Designing a minibinder against PRDM9

The target is the histone-lysine N-methyltransferase PRDM9.

Target sequence: GAMSQDDDYLYCEKCQNFFIDSCPNHGPPLFVKDSMVDRGHPNHSVLSLPPGLRISPSGIPEAGLGVWNEASDLPVGLHFGPYEGQITEDEEAANSGYSWLITKGRNCYEYVDGQDESQANWMRYVNCARDDEEQNLVAFQYHRKIFYRTCRVIRPGCELLVWYGDEYGQELGIK

Starting binder sequence: MVKVLSEWIYESDDYLYAVQMSYNKETGWHKVKIIEKDKETGEVETRDYSFKDGEDFELFDYLR

Computed backbone of the complex, before any changes:
Amino acid sequence: GAMSQDDDYLYCEKCQNFFIDSCPNHGPPLFVKDSMVDRGHPNHSVLSLPPGLRISPSGIPEAGLGVWNEASDLPVGLHFGPYEGQITEDEEAANSGYSWLITKGRNCYEYVDGQDESQANWMRYVNCARDDEEQNLVAFQYHRKIFYRTCRVIRPGCELLVWYGDEYGQELGIK
Amino acid sequence: MVKVLSEWIYESDDYLYAVQMSYNKETGWHKVKIIEKDKETGEVETRDYSFKDGEDFELFDYLR
Repeated sequence: GAMSQDDDYLYCEKCQNFFIDSCPNHGPPLFVKDSMVDRGHPNHSVLSLPPGLRISPSGIPEAGLGVWNEASDLPVGLHFGPYEGQITEDEEAANSGYSWLITKGRNCYEYVDGQDESQANWMRYVNCARDDEEQNLVAFQYHRKIFYRTCRVIRPGCELLVWYGDEYGQELGIK
Repeated sequence: MVKVLSEWIYESDDYLYAVQMSYNKETGWHKVKIIEKDKETGEVETRDYSFKDGEDFELFDYLR
């Protein structure tokens, strides 16, 4: 039968349930709020960082800045987002290095481009994991926006590393 | 260059799916985890698949 992507559901890492409002076993989803920053502030991206995290050089060679957990353990199932940036259908956004693809159905999509630091939030600094063993964040689409969710406990001193797909994953996600 | 999701949620008439994908650039192995929930019974089944660069993998053959 017909299969469609659905971004109204959240997924519970702990019990593998799908929910709209609240996991029947684990309650409502926990979302970490960004620090409040005026829109268009030249350093909006850096200043939006939630308390307890730190932006500093990545542990991944030649990756530039990264985001590190500093204050306390981040539990499994903690949500961050949305990823902020310019919303555009312009294909040039795919070349910035800071754009997530947002799907709206078959062959219908747009980009959220975090290249402009006055429009982006701190999530633009989270680097891609090099393998599934160091990955500690999952990127997912929820209500037409991109969020990250912790898939394992992230201890203080550990870098936040999200996994994102390549051309193969893009093909699957758009269909 | 564009960032693509590592988790997708799909819905059919009878099932909800979380599909989680990863890729190891050093080994060339793709991993796909499919979490399938039967909407009527609430039963959850997890299936894991792996394939190498160049091999065909048709995700929708595994969703029902």

Every structure and outcome here is computed rather than measured, with binding judged from the predicted interface.

1. The first design makes M1L and I9F. The binder's Met1 only brushes the target, while Ile9 lies against target Tyr9 and Phe18 and hydrogen-bonds, backbone to backbone, with Asp6. The variant's predicted affinity falls below that of the start, which remains the working design. Phe9 keeps the backbone bond and reaches target Tyr11 and Phe140, but leaves Tyr9. The ring may fit less well, though M1L could also contribute.

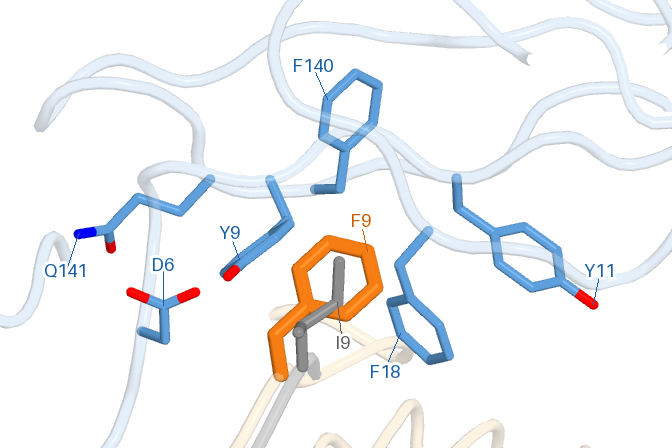
I9F near target Asp6, Tyr9, Tyr11, Phe18 and Phe140, with the old side chain gray, the new one orange and target residues blue. Dashes in these pictures mark polar contacts in a single prediction; the text goes by what most predictions agree on, which may be fewer bonds.

2. Next come W8R and A18N, on neighbouring binder strands. Trp8 rests on target Gly173, and Ala18 on target Tyr11 and Phe18. The pair is predicted to make the binder stick more tightly, and both edits enter the working design. Arg8 now leans on target Gln5, Asn18 keeps both aromatic neighbours, and the binder's contacts with target Tyr168 and Leu172 thin out. The contacts don't readily explain the gain.

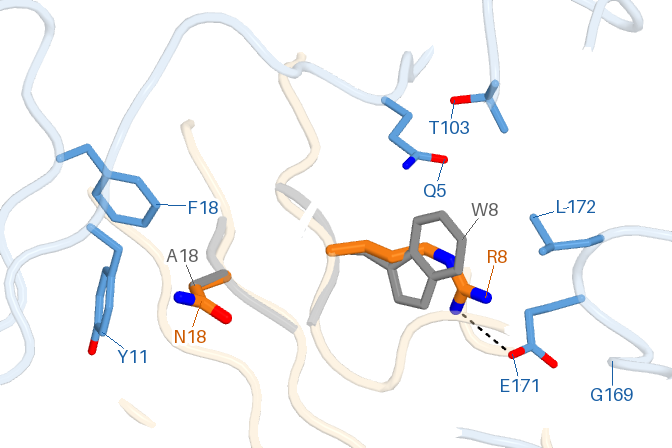
W8R and A18N, with target Gln5, Tyr11, Phe18 and Leu172.

3. This design carries L5Q and N18R. The binder's Leu5 sits among target Trp100, Ala139, Phe140, Gln141 and Ile146, and Asn18 against target Tyr11 and Phe18. Modelled binding suffers, and the edits are dropped. Gln5 hydrogen-bonds to target Gln141 but gives up Trp100, Ala139 and Ile146, probably a poor trade in so greasy a pocket. Arg18 forms a salt bridge with target Glu13, but also brings its charge close to target Arg149.

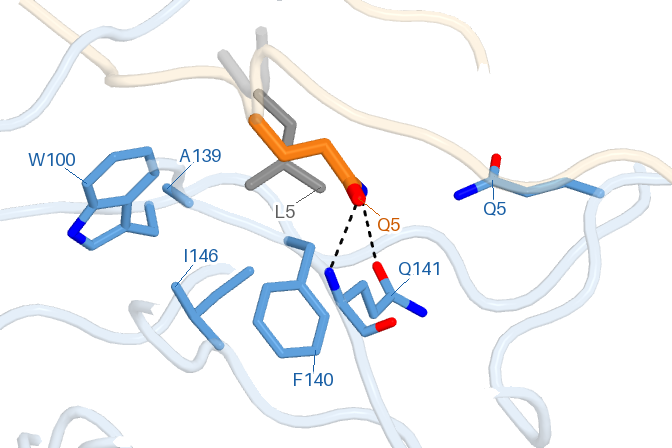
L5Q among target Trp100, Ala139, Phe140, Gln141 and Ile146.

4. Here the edits are V4I, S22G and I35V. The binder's Val4 makes a backbone hydrogen bond to target Gly165, Ser22 grazes Asp132 and Trp163, and Ile35 touches Tyr11. With all three included, the binder is expected to outbind the working design, and they are kept. Ile4 holds the bond and spreads over target Gly165, Asp166 and Glu167, while Val35 shifts to Gln16. Binder Ser6 and Glu7 gain backbone bonds to target Ala139. A better-seated N-terminal segment is a plausible reason, though no edit is isolated.

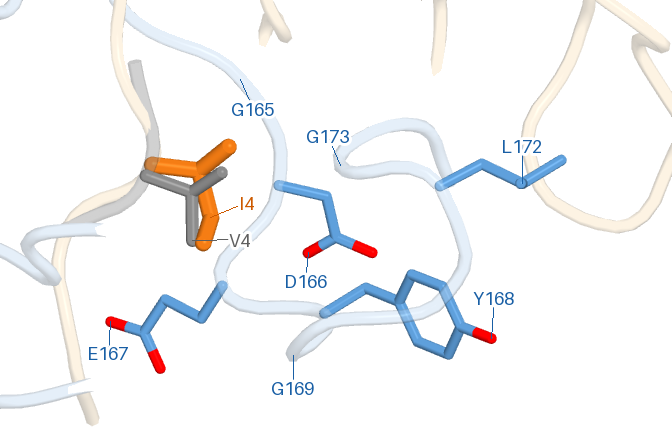
V4I beside target Gly165, Asp166 and Glu167.

5. G22I, D53E and L59T go in together. The binder's Gly22 lies just within reach of target Trp163 to Gly165, Asp53 is near the like-charged Asp166, and Leu59 skims Ile174. Predicted affinity sinks far below the working design's, so none is retained. No reliable complex emerges to inspect. A branched side chain at 22 might crowd the target, but either of the other edits could be responsible.

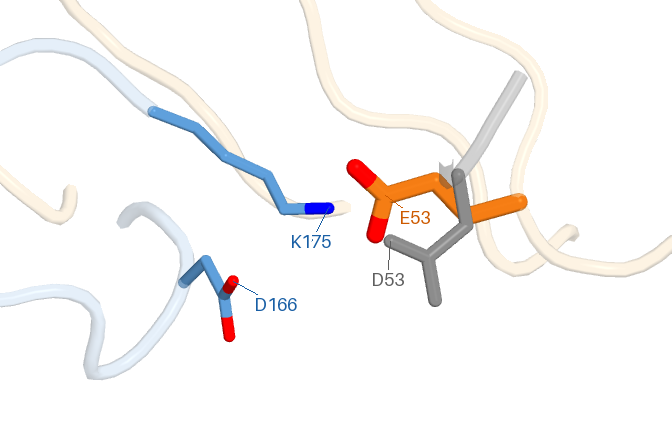
D53E laid onto the earlier design's pose, near target Asp166 and Lys175.

6. Now we try K3I and K37H. The binder's Lys3 lies along target Tyr98, Ser99, Trp100 and Tyr164, with a backbone bond to Ser99. Lys37 hydrogen-bonds to target Asn17 and touches Phe18. In the prediction this binder holds on far less tightly, and it is discarded. Its placement is too uncertain to read, but both replacements lack lysine's reach and flexibility, which may matter at either site.

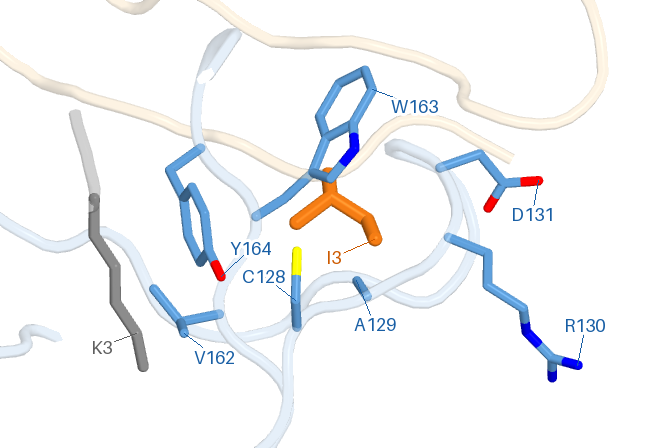
K3I laid onto the earlier design's pose, near target Trp163 and Tyr164.

7. K3R, S6L and E7L all fall near the binder's N-terminus. Lys3 sits against target Trp100 and Tyr164, Ser6 hydrogen-bonds to the backbone of Ala139 and Trp163, and Glu7 forms a salt bridge with Arg149. Computed binding suffers badly, and the working design stands. There is no trustworthy pose, but leucines can supply neither the serine's hydroxyl nor the glutamate's charge, so arginine need not be the culprit.

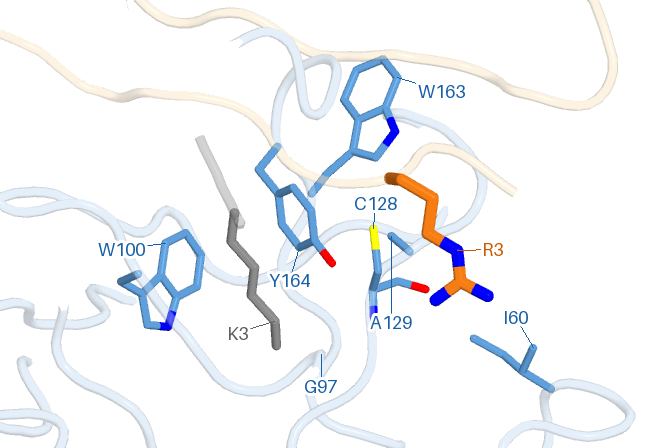
K3R laid onto the earlier design's pose, near target Gly97, Trp100 and Tyr164.

8. This design combines R8F, W29K and V44I. The binder's Arg8 touches target Gln5, Val44 touches target Gln16, and Trp29 has no lasting partner on the target. With these edits the binder is expected to fall well short of the working design, and they are left behind. The model cannot place it with confidence, so there are no contacts to explain the loss.

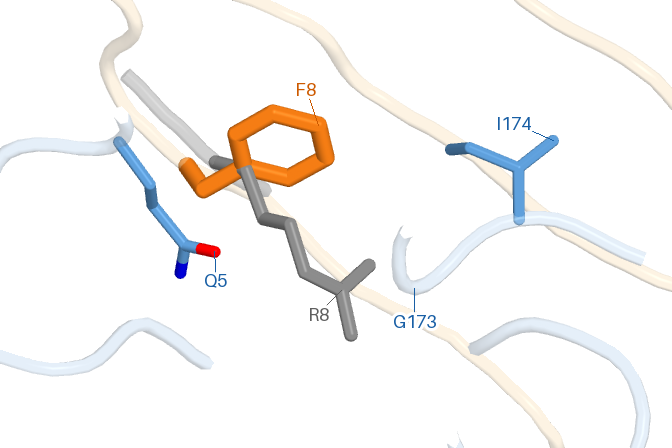
R8F laid onto the earlier design's pose, with target Gln5, Gly173 and Ile174.

9. R8F returns, with Y23K and E26K. Besides Arg8's contact with target Gln5, these involve the binder's Tyr23, which lies over target Gly165 and Asp166 and bonds through its backbone to Trp163 and Tyr164, and Glu26, which has no steady partner. Predicted affinity stays about level, and the working design is unchanged. Phe8 settles on target Gly169 and Gly173, and Lys26 forms a salt bridge with Asp131, while Lys23 keeps only the Trp163 bond. Gains and losses may cancel. Phe8 is evidently tolerable here, which shifts suspicion in design 8 toward its companions.

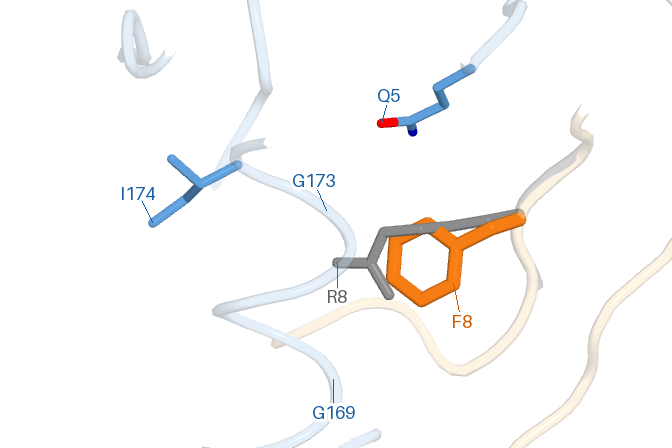
R8F with target Gln5, Gly169, Gly173 and Ile174.

10. The edits are K31A, L63M and R64K. The binder's Lys31 lies against target Trp163 and forms a salt bridge with Asp132. Leu63 touches target Met3, which Arg64 only just reaches. The modelled binder sticks much less tightly, and the set is rejected. With no dependable structure we can only infer, but the other two swaps are conservative, so losing Lys31's charge and length is the likeliest cause.

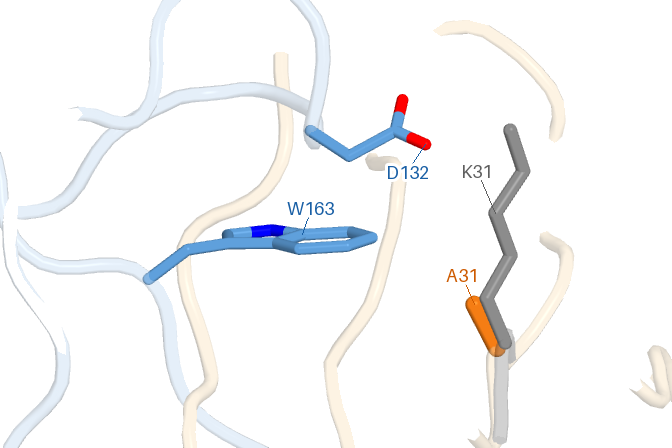
K31A laid onto the earlier design's pose, beside target Asp132 and Trp163.

11. Next are L5P, E26R and W29E. The binder's Leu5 occupies the pocket around target Trp100, Phe140 and Ile146, while neither Glu26 nor Trp29 makes steady contact. Predicted binding improves, and all three join the working design. Arg26 forms salt bridges with target Asp131 and Glu133, and its neighbours follow, Asn24 hydrogen-bonding to target Asp132 and Lys25 to the Arg130 backbone. Pro5 keeps Trp100 and Phe140, and Glu29 stays off the interface. Matching the charge of this acidic loop probably helps, and proline may stiffen the N-terminal segment.

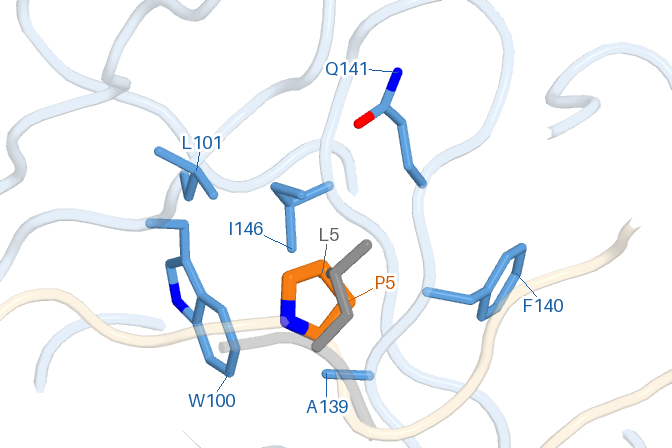
L5P with target Trp100, Phe140 and Ile146.

12. This design makes I4V, E7P and Y17Q. The binder's Ile4 covers target Gly165 and Glu167, Glu7 bonds to the Ala139 backbone and pairs with Arg149, and Tyr17 touches Met3. The variant is expected to underperform the working design and is set aside. Pro7, with no amide hydrogen and no charge, loses both polar links. Val4 keeps its backbone bond but moves toward target Ile174, and Gln17 all but leaves Met3. Each loss could contribute.

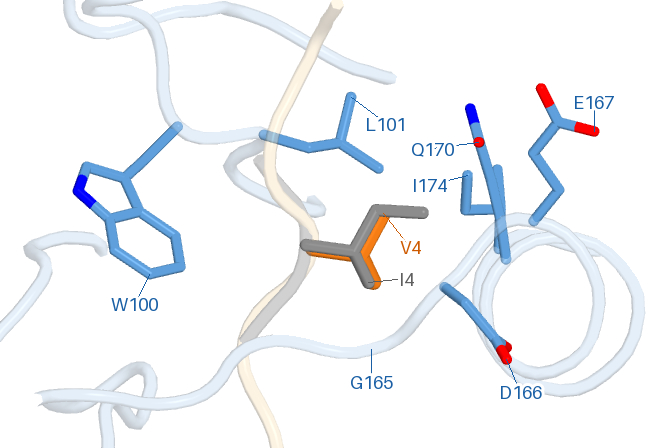
I4V with target Gly165, Glu167 and Ile174.

13. L16P and R26F come next. The binder's Leu16 rests on target Tyr9 and Phe18, and Arg26 pairs with target Asp131 and Glu133. Computed affinity drops far below the working design's, and neither edit is kept. Phe26 lies against target Arg130 and Asp131 but cannot form salt bridges, and binder Asn24 loses its bond to Asp132. Pro16 gives up target Tyr9 and may also distort its own strand.

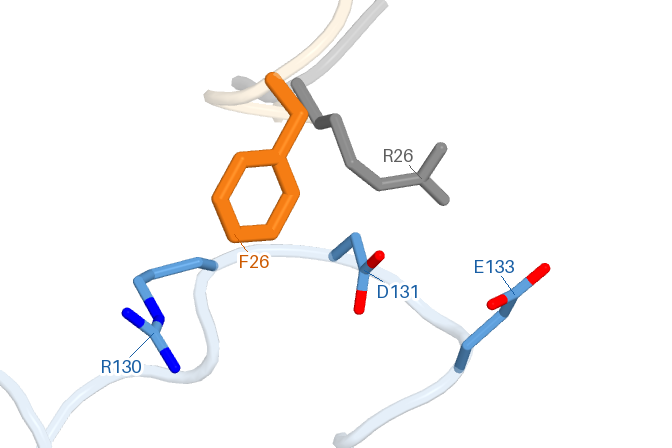
R26F beside target Arg130, Asp131 and Glu133.

14. Here R26Q is paired with R64L. The binder's Arg26 holds target Asp131 and Glu133, whereas Arg64 merely grazes target Met3. The prediction is a looser grip, so both arginines stay. Gln26 hardly reaches Asp131, Asn24 again lets go of target Asp132, and Leu64 has no steady contact. Since position 64 did so little, this suggests that the acidic loop wants positive charge, and that polarity alone is not enough.

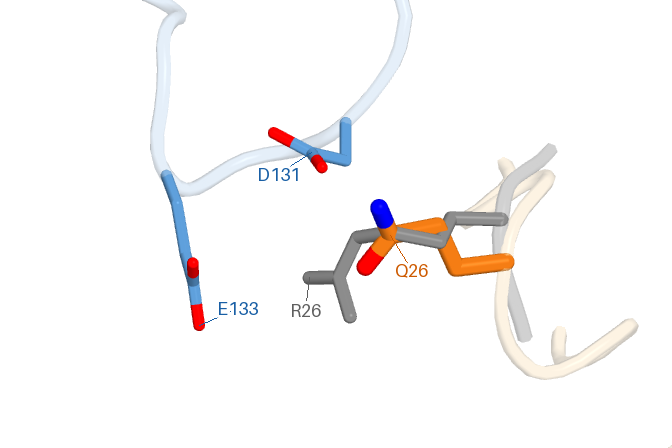
R26Q near target Asp131 and Glu133.

15. V2W, K3S and P5Y rework the binder's N-terminus. Val2 nestles among target Ala94, Trp100, Leu101 and Tyr111. Lys3 has backbone bonds to Ser99 and Leu101 and further bonds to Gly97 and Tyr164, and Pro5 touches Trp100 and Phe140. Modelled binding suffers heavily, and the edits are abandoned. The pose shifts: Trp2 moves to target Tyr164 and Asp166, Tyr5 to Gly165 and Ile174, and Ser3 retains only glancing contacts. The large rings probably don't fit where the compact side chains sat.

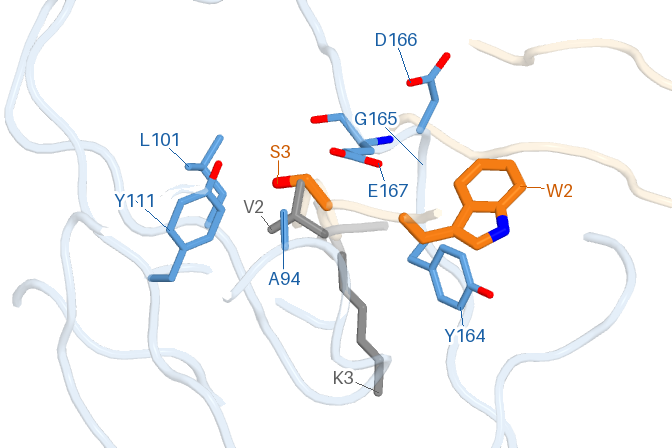
K3S and V2W, with target Ala94, Leu101, Tyr111, Tyr164 and Asp166.

16. This design carries K3N and G22L. The binder's Lys3 runs past target Trp100 and hydrogen-bonds to Gly97 and Tyr164, while Gly22 has only faint contacts around Trp163. With these edits the binder is predicted to trail the working design, which stays. Asn3 preserves the backbone bonds to target Ser99 and Leu101 but loses the bonds to Gly97 and Tyr164, presumably for lack of reach. Leu22 meets target Trp163, yet nearby Asn24 loses Asp131 and Asp132, perhaps displaced by the added bulk.

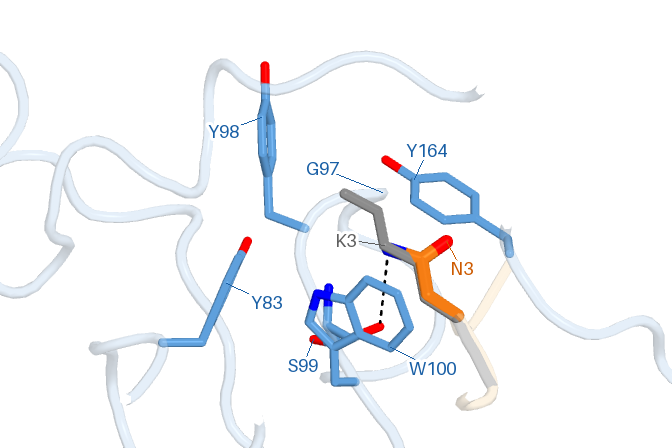
K3N with target Gly97, Ser99, Trp100 and Tyr164.

17. The edits are S12P, Y17A and F51N. The binder's Ser12 and Tyr17 both touch target Met3, and Phe51 has no persistent target contact. Predicted affinity falls, and the working design is retained. Pro12 and Ala17 both leave Met3, as does binder Tyr10, and Glu11 loses its backbone bond to target Ser4. The target's N-terminal stretch seems to lose its support, and replacing Phe51 might also weaken the binder's fold.

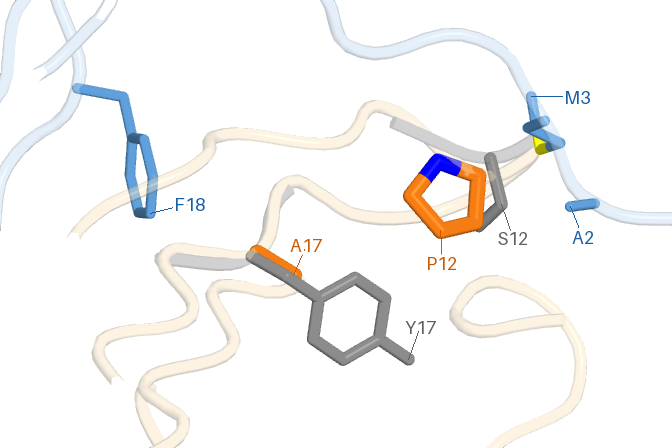
S12P and Y17A, with target Ala2, Met3 and Phe18.

18. P5L restores the original leucine, alongside R47Y. The binder's Pro5 sits on target Trp100 and Phe140, and Arg47 has no steady partner there. The binder is computed to stick less tightly, and the edits are not adopted. Leu5 regains target Ala139 and Ile146, but binder Ile4 loses Glu167 and Arg26 loses Glu133. Tyr47 stays off the interface. Proline's rigidity may be worth more than leucine's extra contact, although an indirect effect of R47Y can't be excluded.

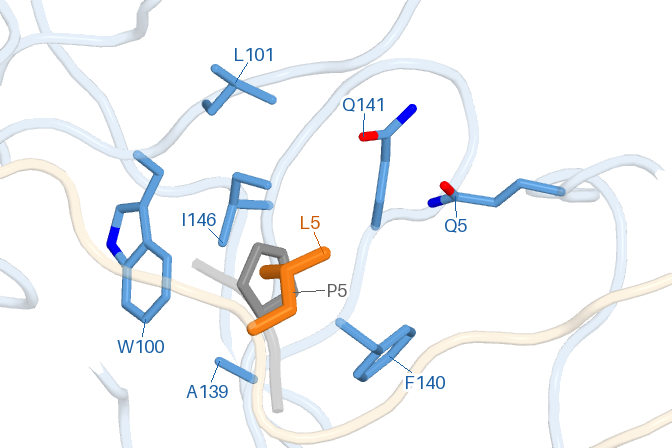
P5L among target Trp100, Ala139, Phe140 and Ile146.

The best overall is design 11, carrying V4I, L5P, W8R, A18N, S22G, E26R, W29E and I35V. It is predicted to bind far better than the start, with a confidently modelled interface.

Final binder sequence: MVKIPSERIYESDDYLYNVQMGYNKRTGEHKVKIVEKDKETGEVETRDYSFKDGEDFELFDYLR

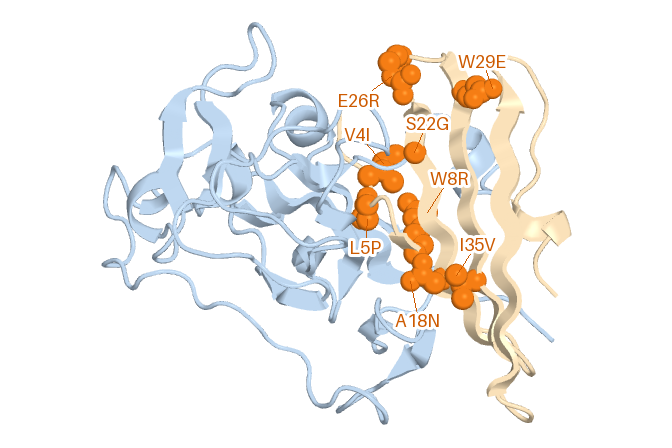
The final complex, with the target pale blue, the binder pale orange and side chains that differ from the start as orange spheres.

Although the edits came in groups, the predictions favor a binder whose N-terminal segment hydrogen-bonds along the target backbone at Ala94, Ser99, Leu101, Ala139 and Gly165. They favor compact nonpolar side chains at binder positions 2, 4 and 5, with Pro5 against target Trp100 and Phe140. Between these, the long Lys3 reaches target Gly97 and Tyr164, and every design that replaced it fared worse. Ser6 supplies a small hydrogen-bonding side chain, and Glu7 a negative charge for target Arg149.

The target's acidic loop, Asp131 to Glu133, is best matched in these models by the binder's positive Arg26 and Lys31, helped by Asn24. Binder Ile9 and Leu16 give aliphatic cover to target Tyr9 and Phe18, while Tyr10, Ser12 and Tyr17 cradle target Met3. The predictions argue against large rings at binder positions 2 and 5, glutamine at 5, bulk at 22, neutral residues at 26 and 31, and prolines at 7, 12 and 16.